Nanobody replacements against an Rrf2 family regulator

The target is an Rrf2 family transcriptional regulator from the Patescibacteria group.

Target sequence: MSSLFRVSRRCHDGLVFLGLLAERYGSGAFLTVPQAASSSLSGAGYLEQIVGPLREAGMVEARRGPGGGYRLTRDPRTITIGEIVRLLEGPTALVECQAREGCPQKRGCGSRKMWNTLQGRINETLGTMTLAEIA

Starting nanobody, numbered sequentially along the chain: QVQLVESGGGLVQAGGSLRLSCAASGSISSFNIMGWYRQAPGKQRELVAAITRNGVASYADSVKGRFTISRDNAKNTVYLQMNSLKPGDTAVYYCNLNQLPGNRFYSYWGQGTQVTVSS

Folding the sequences together gives this model.
């Protein structure tokens, strides 16, 4: 069985991680790597693979030393889920023909039009959801 | 590059109202949030209100029920209607746009507009 929508483990775990940061944003507290790993996320090495793109994008900042760790660089009410998904998943496609060049049934493919329309509506919806809503 | 131009600040008596406007121009991506921050003398800048492209608004607790944020996507303009103003609302108000045009967040700020609420 496969679901209609399949989110990567990296994207799911990244959202969980960002939710933990969002919970702490108002206090200014940092989330340490051991704290993130111990909350049923992946191991510390895998967690760093998730954090790298977020830090490079400027969404998450890191501090070394005692009392350090990770925190959000801005209010979670100002971060959309669409931005997070794009950073962690990259471009998404619902069916293979959306992602590939040259659909074998290019002429008259009504199914491709439907999937493109649905993808656009999904992207629009993700752009209206904020990280604050899932924390 | 994005430029933000605020207007609508001024001096008002407590209980009064003001409407701030902020027009955005330049390269604005489909993943953006616009909003308003404020900074009183000696204090850190704080979020007042934010609004998604599709109109979902968020507010600081201190302004809920008194302030309303809205946006006009055709004009790339965000508005802040401020009612029942209090002396504690006195601050420089900054328009803000956050976006992710590629793989890096950019935050853009206006130059600020002063709001002064007298008792």
């Amino acid at each position: 069985m496969s679901s209609l929508f399949r989110v990567s483990r990296r994207c799911h775990d990244g959202l969980v991680f960002l939710g933990l940061l969002a919970e702490r944003y108002g206090s200014g507290a940092f989330l340490t790597v051991p704290q993130a790993a111990s909350s049923s996320l992946s191991g510390a090495g895998y967690l760093e693979q998730i954090v790298g793109p977020l830090r490079e994008a400027g969404m998450v900042e890191a501090r070394r030393g005692p009392g350090g760790g990770y925190r959000l660089t801005r209010d979670p009410r100002t971060i959309t889920i669409g931005e997070i998904v794009r950073l962690l998943e990259g471009p998404t496609a619902l069916v293979e023909c959306q992602a590939r060049e040259g659909c074998p049934q290019k002429r008259g493919c009504g199914s491709r039009k439907m999937w493109n329309t649905l993808q656009g509506r999904i992207n629009e919806t993700l752009g209206t959801m904020t990280l604050a809503e899932i924390a | 590059q994005v430029q933000l131009v605020e207007s609508g600040g001024g001096l008002v008596q407590a209980g009064g109202s003001l409407r701030l406007s902020c027009a955005a121009s330049g390269s604005i991506s489909s993943f953006n949030i616009m909003g308003w921050y404020r900074q009183a003398p000696g204090k850190q800048r704080e979020l007042v209100a934010a609004i998604t492209r599709n109109g979902v608004a968020s507010y600081a607790d201190s302004v809920k029920g008194r302030f309303t944020i809205s946006r006009d996507n055709a004009k790339n303009t965000v508005y802040l209607q401020m009612n029942s103003l209090k002396p504690g609302d006195t601050a420089v108000y900054y328009c803000n746009l956050n976006q992710l045009p590629g793989n890096r967040f950019y935050s853009y700020w206006g130059q600020g507009t002063q709001v002064t609420v007298s008792s």

All structures and binding effects here are model predictions, and experiments might show something different.

Problem. Does I33F+F105W help or harm binding?

Solution. It is predicted to harm it greatly. In the starting design, our first incumbent, CDR1 residue Ile33 rests on the target's Thr78 and Thr80. Phe105 in CDR3 lies against the target's Ala57, Met59, Arg74 and Glu83. The mutant has no reliable pose. Both side chains grow, so crowding is plausible, but neither can be singled out.

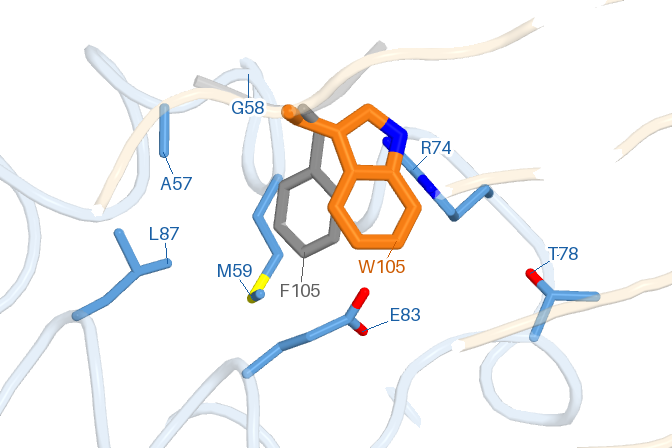
F105W, with the mutant laid onto the earlier pose near target Ala57, Met59 and Arg74, showing the old side chain in gray, the new in orange and target residues in blue. Throughout, dashed lines are the polar contacts of just the one model drawn; the description keeps to bonds found in a majority of the models.

Problem. Predict the effect of S58D+R104N on complex formation.

Solution. Complex formation is predicted to be strongly disfavoured. The binder's Ser58 in CDR2 sits against target Arg77, while Arg104 in CDR3 hydrogen-bonds to the backbone of target Glu56. Aspartate might suit a neighbouring arginine, but the shorter asparagine may not reach Glu56. No dependable pose emerges to separate these effects.

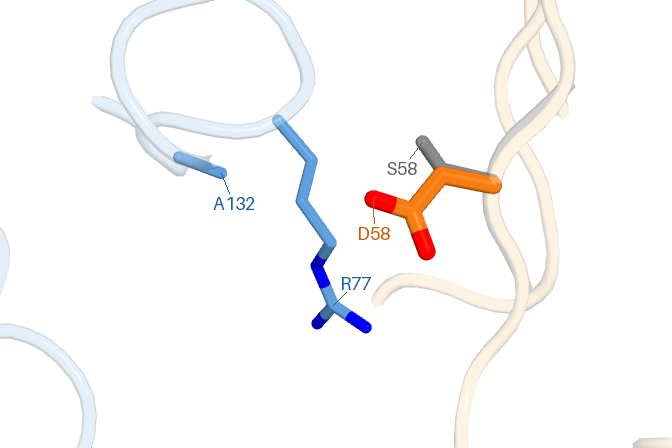
S58D with target Arg77 and Ala132.

Problem. Which binds more strongly, L100V or the incumbent?

Solution. The incumbent, by prediction. Its Leu100 in CDR3 nestles against the target's helical residues Glu83, Arg86 and Leu87, and its backbone hydrogen-bonds to Arg86. With valine, the binder cannot be placed reliably. Valine is also hydrophobic, so leucine's extra reach and shape probably matter.

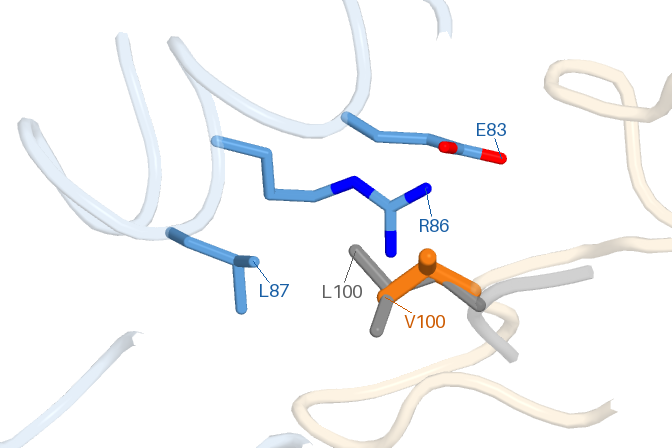
L100V with target Glu83, Arg86 and Leu87.

Problem. In short, what is the expected effect of I33T+V56K?

Solution. It is expected to enhance binding, and this mutant becomes the incumbent. Binder Thr33 gives up isoleucine's contact with target Thr80, but still touches Thr78 and adds a hydrogen bond to its backbone. In CDR2, Val56 only grazed the target's Thr128 and Glu133, whereas the longer, positive Lys56 lies against Thr128 and forms a salt bridge with Glu133. Either replacement, or both, could supply the gain.

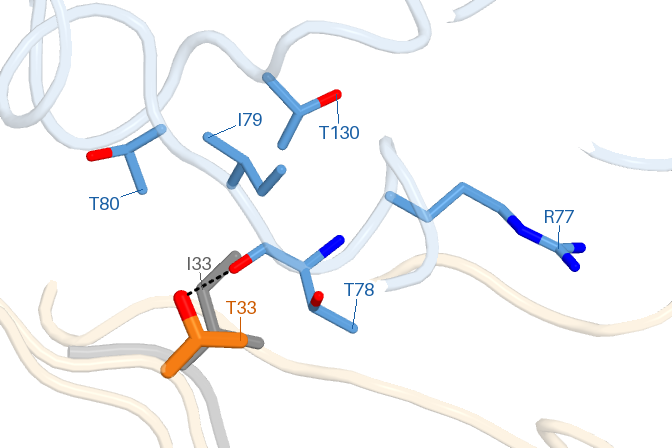
I33T with target Arg77, Thr78 and Thr80.

Problem. What happens to affinity when T33K is introduced?

Solution. Predicted affinity falls sharply. Binder Thr33 fits against the target's loop at Thr78 and bonds to its backbone, but the lysine mutant yields no trustworthy pose. A long, positive side chain may fit poorly here, particularly with the target's Arg77 nearby.

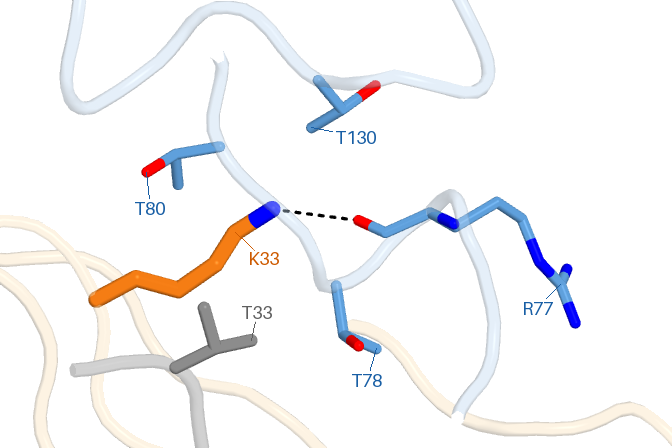
T33K with target Arg77, Thr78 and Thr80.

Problem. Briefly, what does S58L+G102Y do to binding?

Solution. It impairs predicted binding. Binder Leu58 still meets target Arg77, and Tyr102 in CDR3 keeps glycine's backbone hydrogen bond to target Arg86, but the pose shifts. The binder's Asn32 gains hydrogen bonds to target Thr80 and Glu83, and its Thr33 gains one to target Arg74. Meanwhile, binder Phe31, Thr33 and Leu47 lose packing against target Arg86, Thr78 and Arg77, respectively. The added bulk may unseat the binder, though either replacement could be responsible.

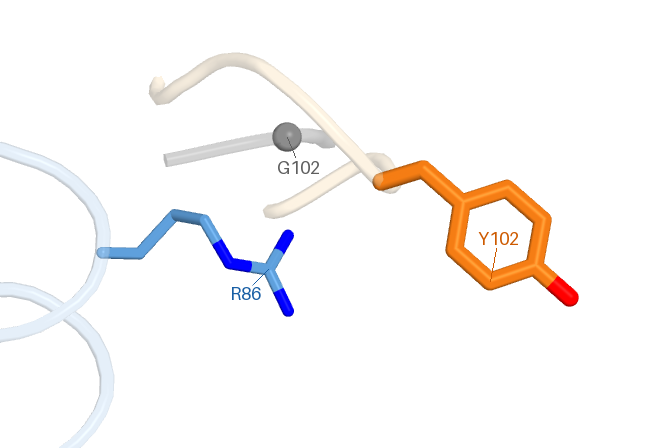
G102Y with target Arg86, the old binder laid onto the new pose.

Problem. Does Y59F help or harm binding?

Solution. Neither, in the model, so Tyr59 stays. This CDR2 residue hydrogen-bonds to target Arg77 through its backbone, which phenylalanine does equally well. The tyrosine hydroxyl appears dispensable.

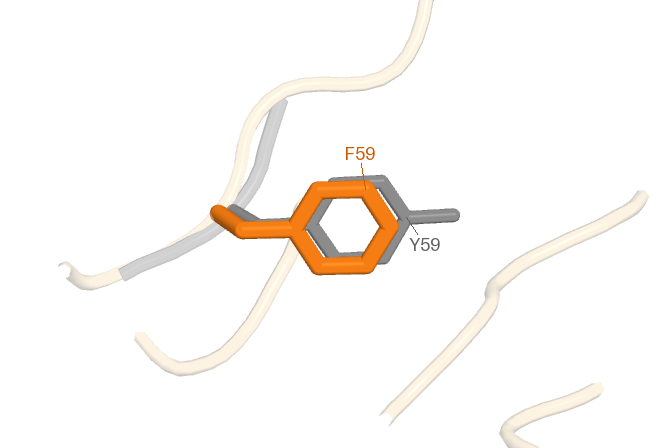
Y59F, with no target residue close enough to be drawn.

Problem. Predict the effect of F31Y on complex formation.

Solution. It is predicted to be essentially unaffected, and the incumbent stands. Phe31 in CDR1 touches the target's Gly82, Glu83 and Arg86. Tyrosine keeps the first two, trades Arg86 for Gly127 and hydrogen-bonds to the backbone of target Asn123. Elsewhere, binder Phe105 loses its packing on target Ala57. Gains and losses may cancel.

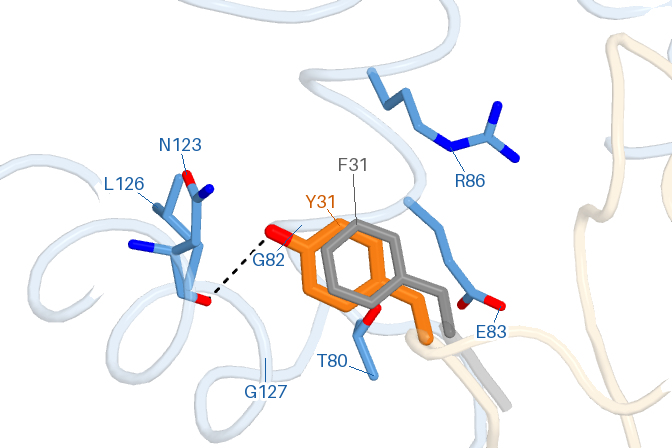
F31Y with target Gly82, Glu83, Arg86, Asn123 and Gly127.

Problem. Which binds more strongly, T33H or the incumbent?

Solution. The incumbent is predicted to be stronger. Binder His33 preserves threonine's contacts with target Thr78, including the hydrogen bond, and also reaches Ile79 and Thr80. Binder Asn32 gains packing and a hydrogen bond with target Glu83, while Phe31 loses touch with target Arg86. These contacts do not readily explain the decline, although the lysine result also suggests that this position prefers a compact side chain.

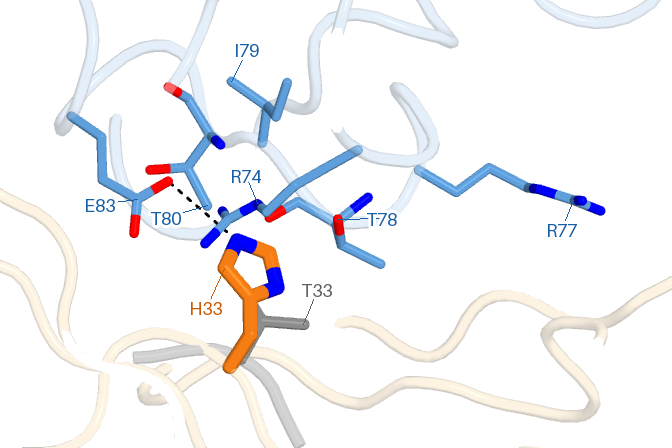
T33H with target Thr78, Ile79 and Thr80.

Problem. In short, what is the expected effect of F105T?

Solution. It is expected to enhance binding, and Thr105 joins the incumbent. The binder gives up phenylalanine's packing against target Ala57, Met59, Arg74 and Glu83. Threonine retains the backbone-to-backbone hydrogen bond with Ala57 and adds a second bond to that residue's backbone. A small hydroxyl-bearing side chain seems to suit this partly charged patch better than an aromatic ring.

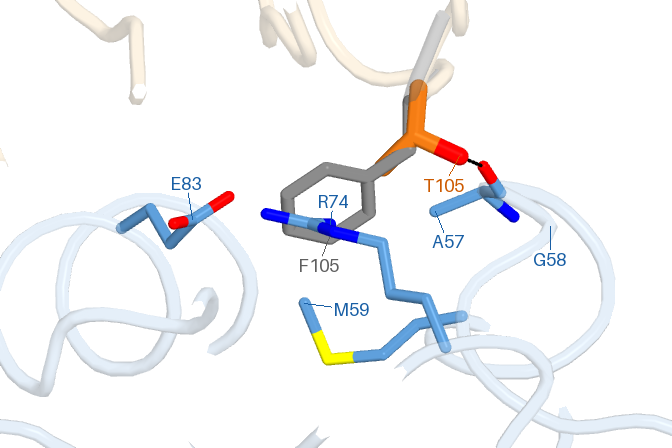
F105T with target Ala57, Met59, Arg74 and Glu83.

Problem. What happens to affinity when N103I+R104N is introduced?

Solution. Predicted affinity falls steeply. Position 103 in CDR3 only skims the target with either residue. Binder Asn104 loses arginine's hydrogen bond to the target's Glu56 backbone and merely brushes Glu56 and Ala57. Binder Asn54 also leaves target Gly127. Both mutants containing R104N fare badly, which casts suspicion on it, though it is never tested alone.

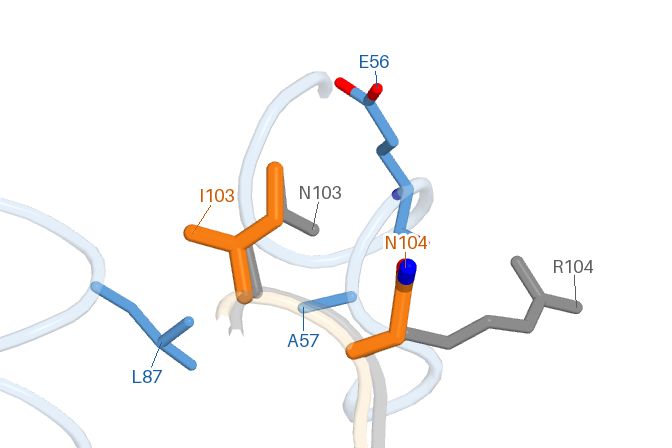
N103I+R104N with target Glu56, Ala57 and Leu87.

Problem. Briefly, what does T52Y do to binding?

Solution. It impairs predicted binding. Thr52 in CDR2 touches target Thr80 and hydrogen-bonds to the backbone of target Gly127. Tyrosine instead meets Thr130 and bonds to the Arg77 backbone. Binder Asn32 gains contact with target Glu83, but Asn54 loses target Gly127, and both Ser58 and Tyr59 lose their hold on target Arg77. The large ring probably disturbs the seating of CDR2.

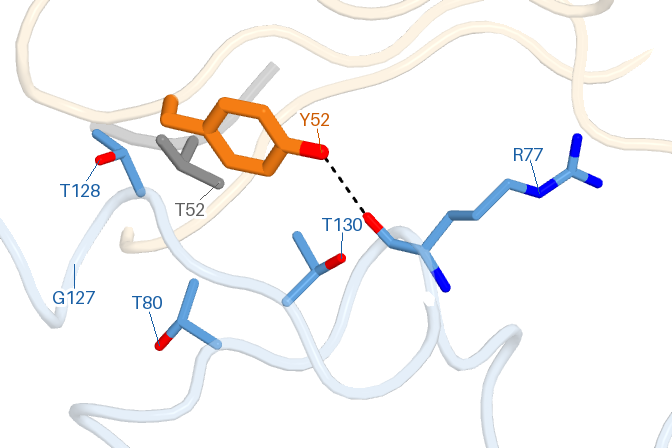
T52Y with target Arg77, Thr80, Gly127 and Thr130.

Problem. Does T33I+P101L help or harm binding?

Solution. Neither is predicted, so the incumbent remains. Binder Ile33 touches target Thr78 without threonine's hydrogen bond. In CDR3, Pro101 grazed target Arg86, while leucine makes no lasting contact. Binder Thr52 exchanges target Thr80 and Gly127 for Thr128, and Asn54 also loses Gly127. Unless Leu101 compensates, the Thr33 hydrogen bond matters little, hinting that Lys56 supplied much of the earlier gain.

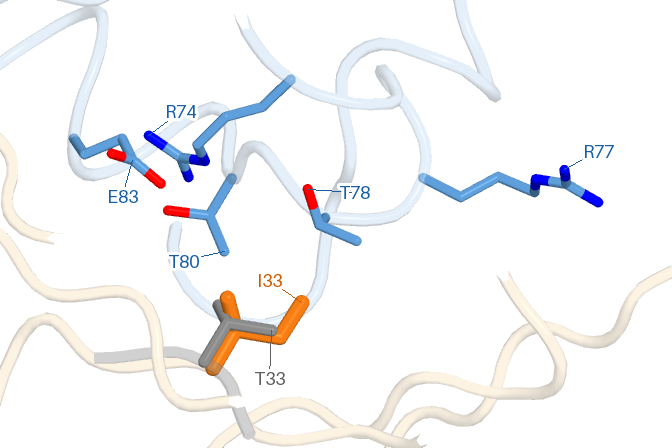
T33I with target Arg77, Thr78 and Thr80.

Problem. Predict the effect of P101R on complex formation.

Solution. Complex formation is predicted to be favoured, making this mutant the incumbent. Binder Arg101 loses proline's faint touch on target Arg86 and finds no steady partner. Binder Asn32 gains packing on target Glu83, while Thr52 loses target Thr80 and Gly127, and Asn54 loses Gly127 too. The contacts do not explain the improvement.

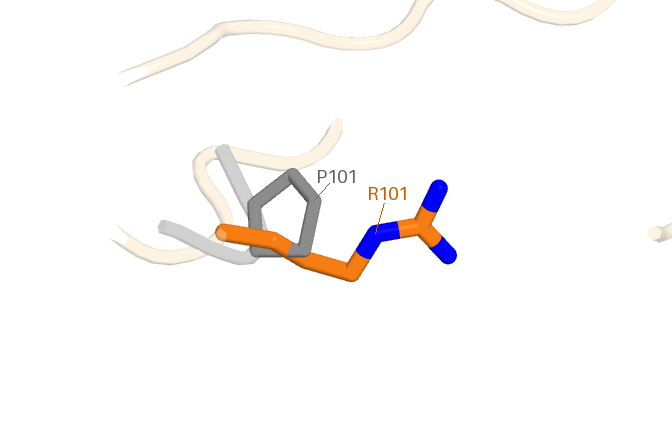
P101R, with no target residue close enough to be drawn.

Problem. Which binds more strongly, R53Y+N103R or the incumbent?

Solution. They look equivalent in the model, and the incumbent is kept. Binder position 53 in CDR2 has no steady contact either way, and Arg103, like asparagine, only brushes target Ala57 and Leu87. Binder Thr52 and Asn54 recover the contacts just lost, while Asn32 leaves target Glu83. Both replaced positions appear peripheral.

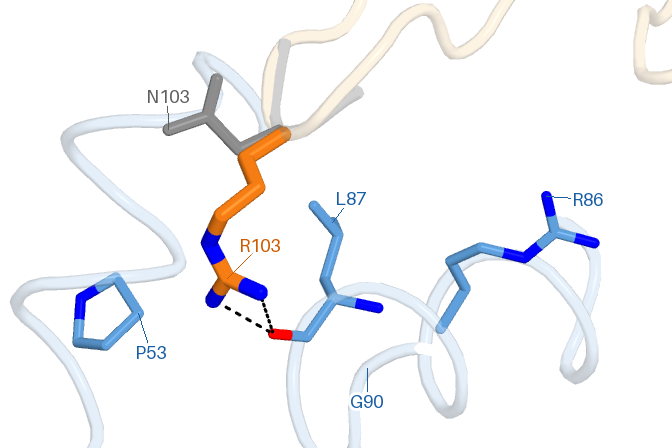
N103R with target Pro53, Arg86 and Leu87.

The best design carries I33T+V56K+P101R+F105T. It is predicted to bind far better than the starting nanobody, with a confidently modelled interface.

Final sequence: QVQLVESGGGLVQAGGSLRLSCAASGSISSFNTMGWYRQAPGKQRELVAAITRNGKASYADSVKGRFTISRDNAKNTVYLQMNSLKPGDTAVYYCNLNQLRGNRTYSYWGQGTQVTVSS

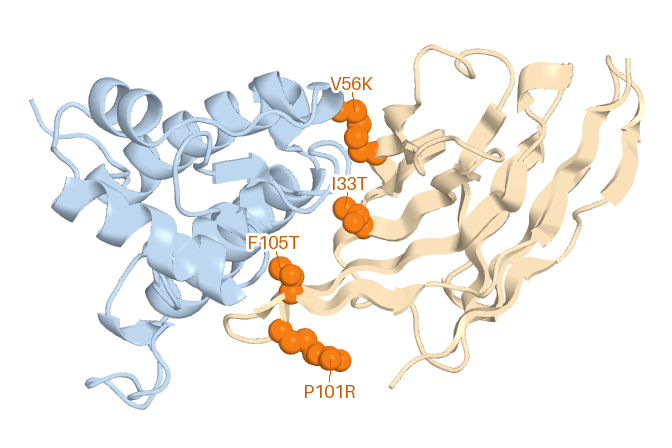
The final complex, with the target pale blue, the binder pale orange and side chains that differ from the start as orange spheres.

Against the target's helices, the predictions favour leucine over valine at binder position 100, resting on Glu83, Arg86 and Leu87, and a small polar threonine at 105, bonding to the Ala57 backbone. They appear to favour a long, positive Lys56 opposite target Glu133. Binder Asn32 adds packing on target Glu83, and Asn54 on Glu124 and Thr128.

Against the target's loop, they favour a compact residue at binder position 33 beside Thr78, either threonine or perhaps isoleucine. Framework Leu47 covers target Asp75, Arg77 and Thr78, and binder Asn98 meets target Arg74. Binder Ser58 and the backbone of position 59 hold target Arg77. Either phenylalanine or tyrosine serves at binder positions 31 and 59, and arginine is favoured at 101 for reasons that remain unclear.

The predictions argue against lysine or histidine at binder position 33 and tyrosine at 52. On the weaker evidence of paired replacements, they also discourage shortening Arg104, putting phenylalanine at 33 or tryptophan at 105, and replacing the small Ser58 and Gly102. Extra contacts alone do not make a better predicted binder, especially when they come at the expense of existing ones.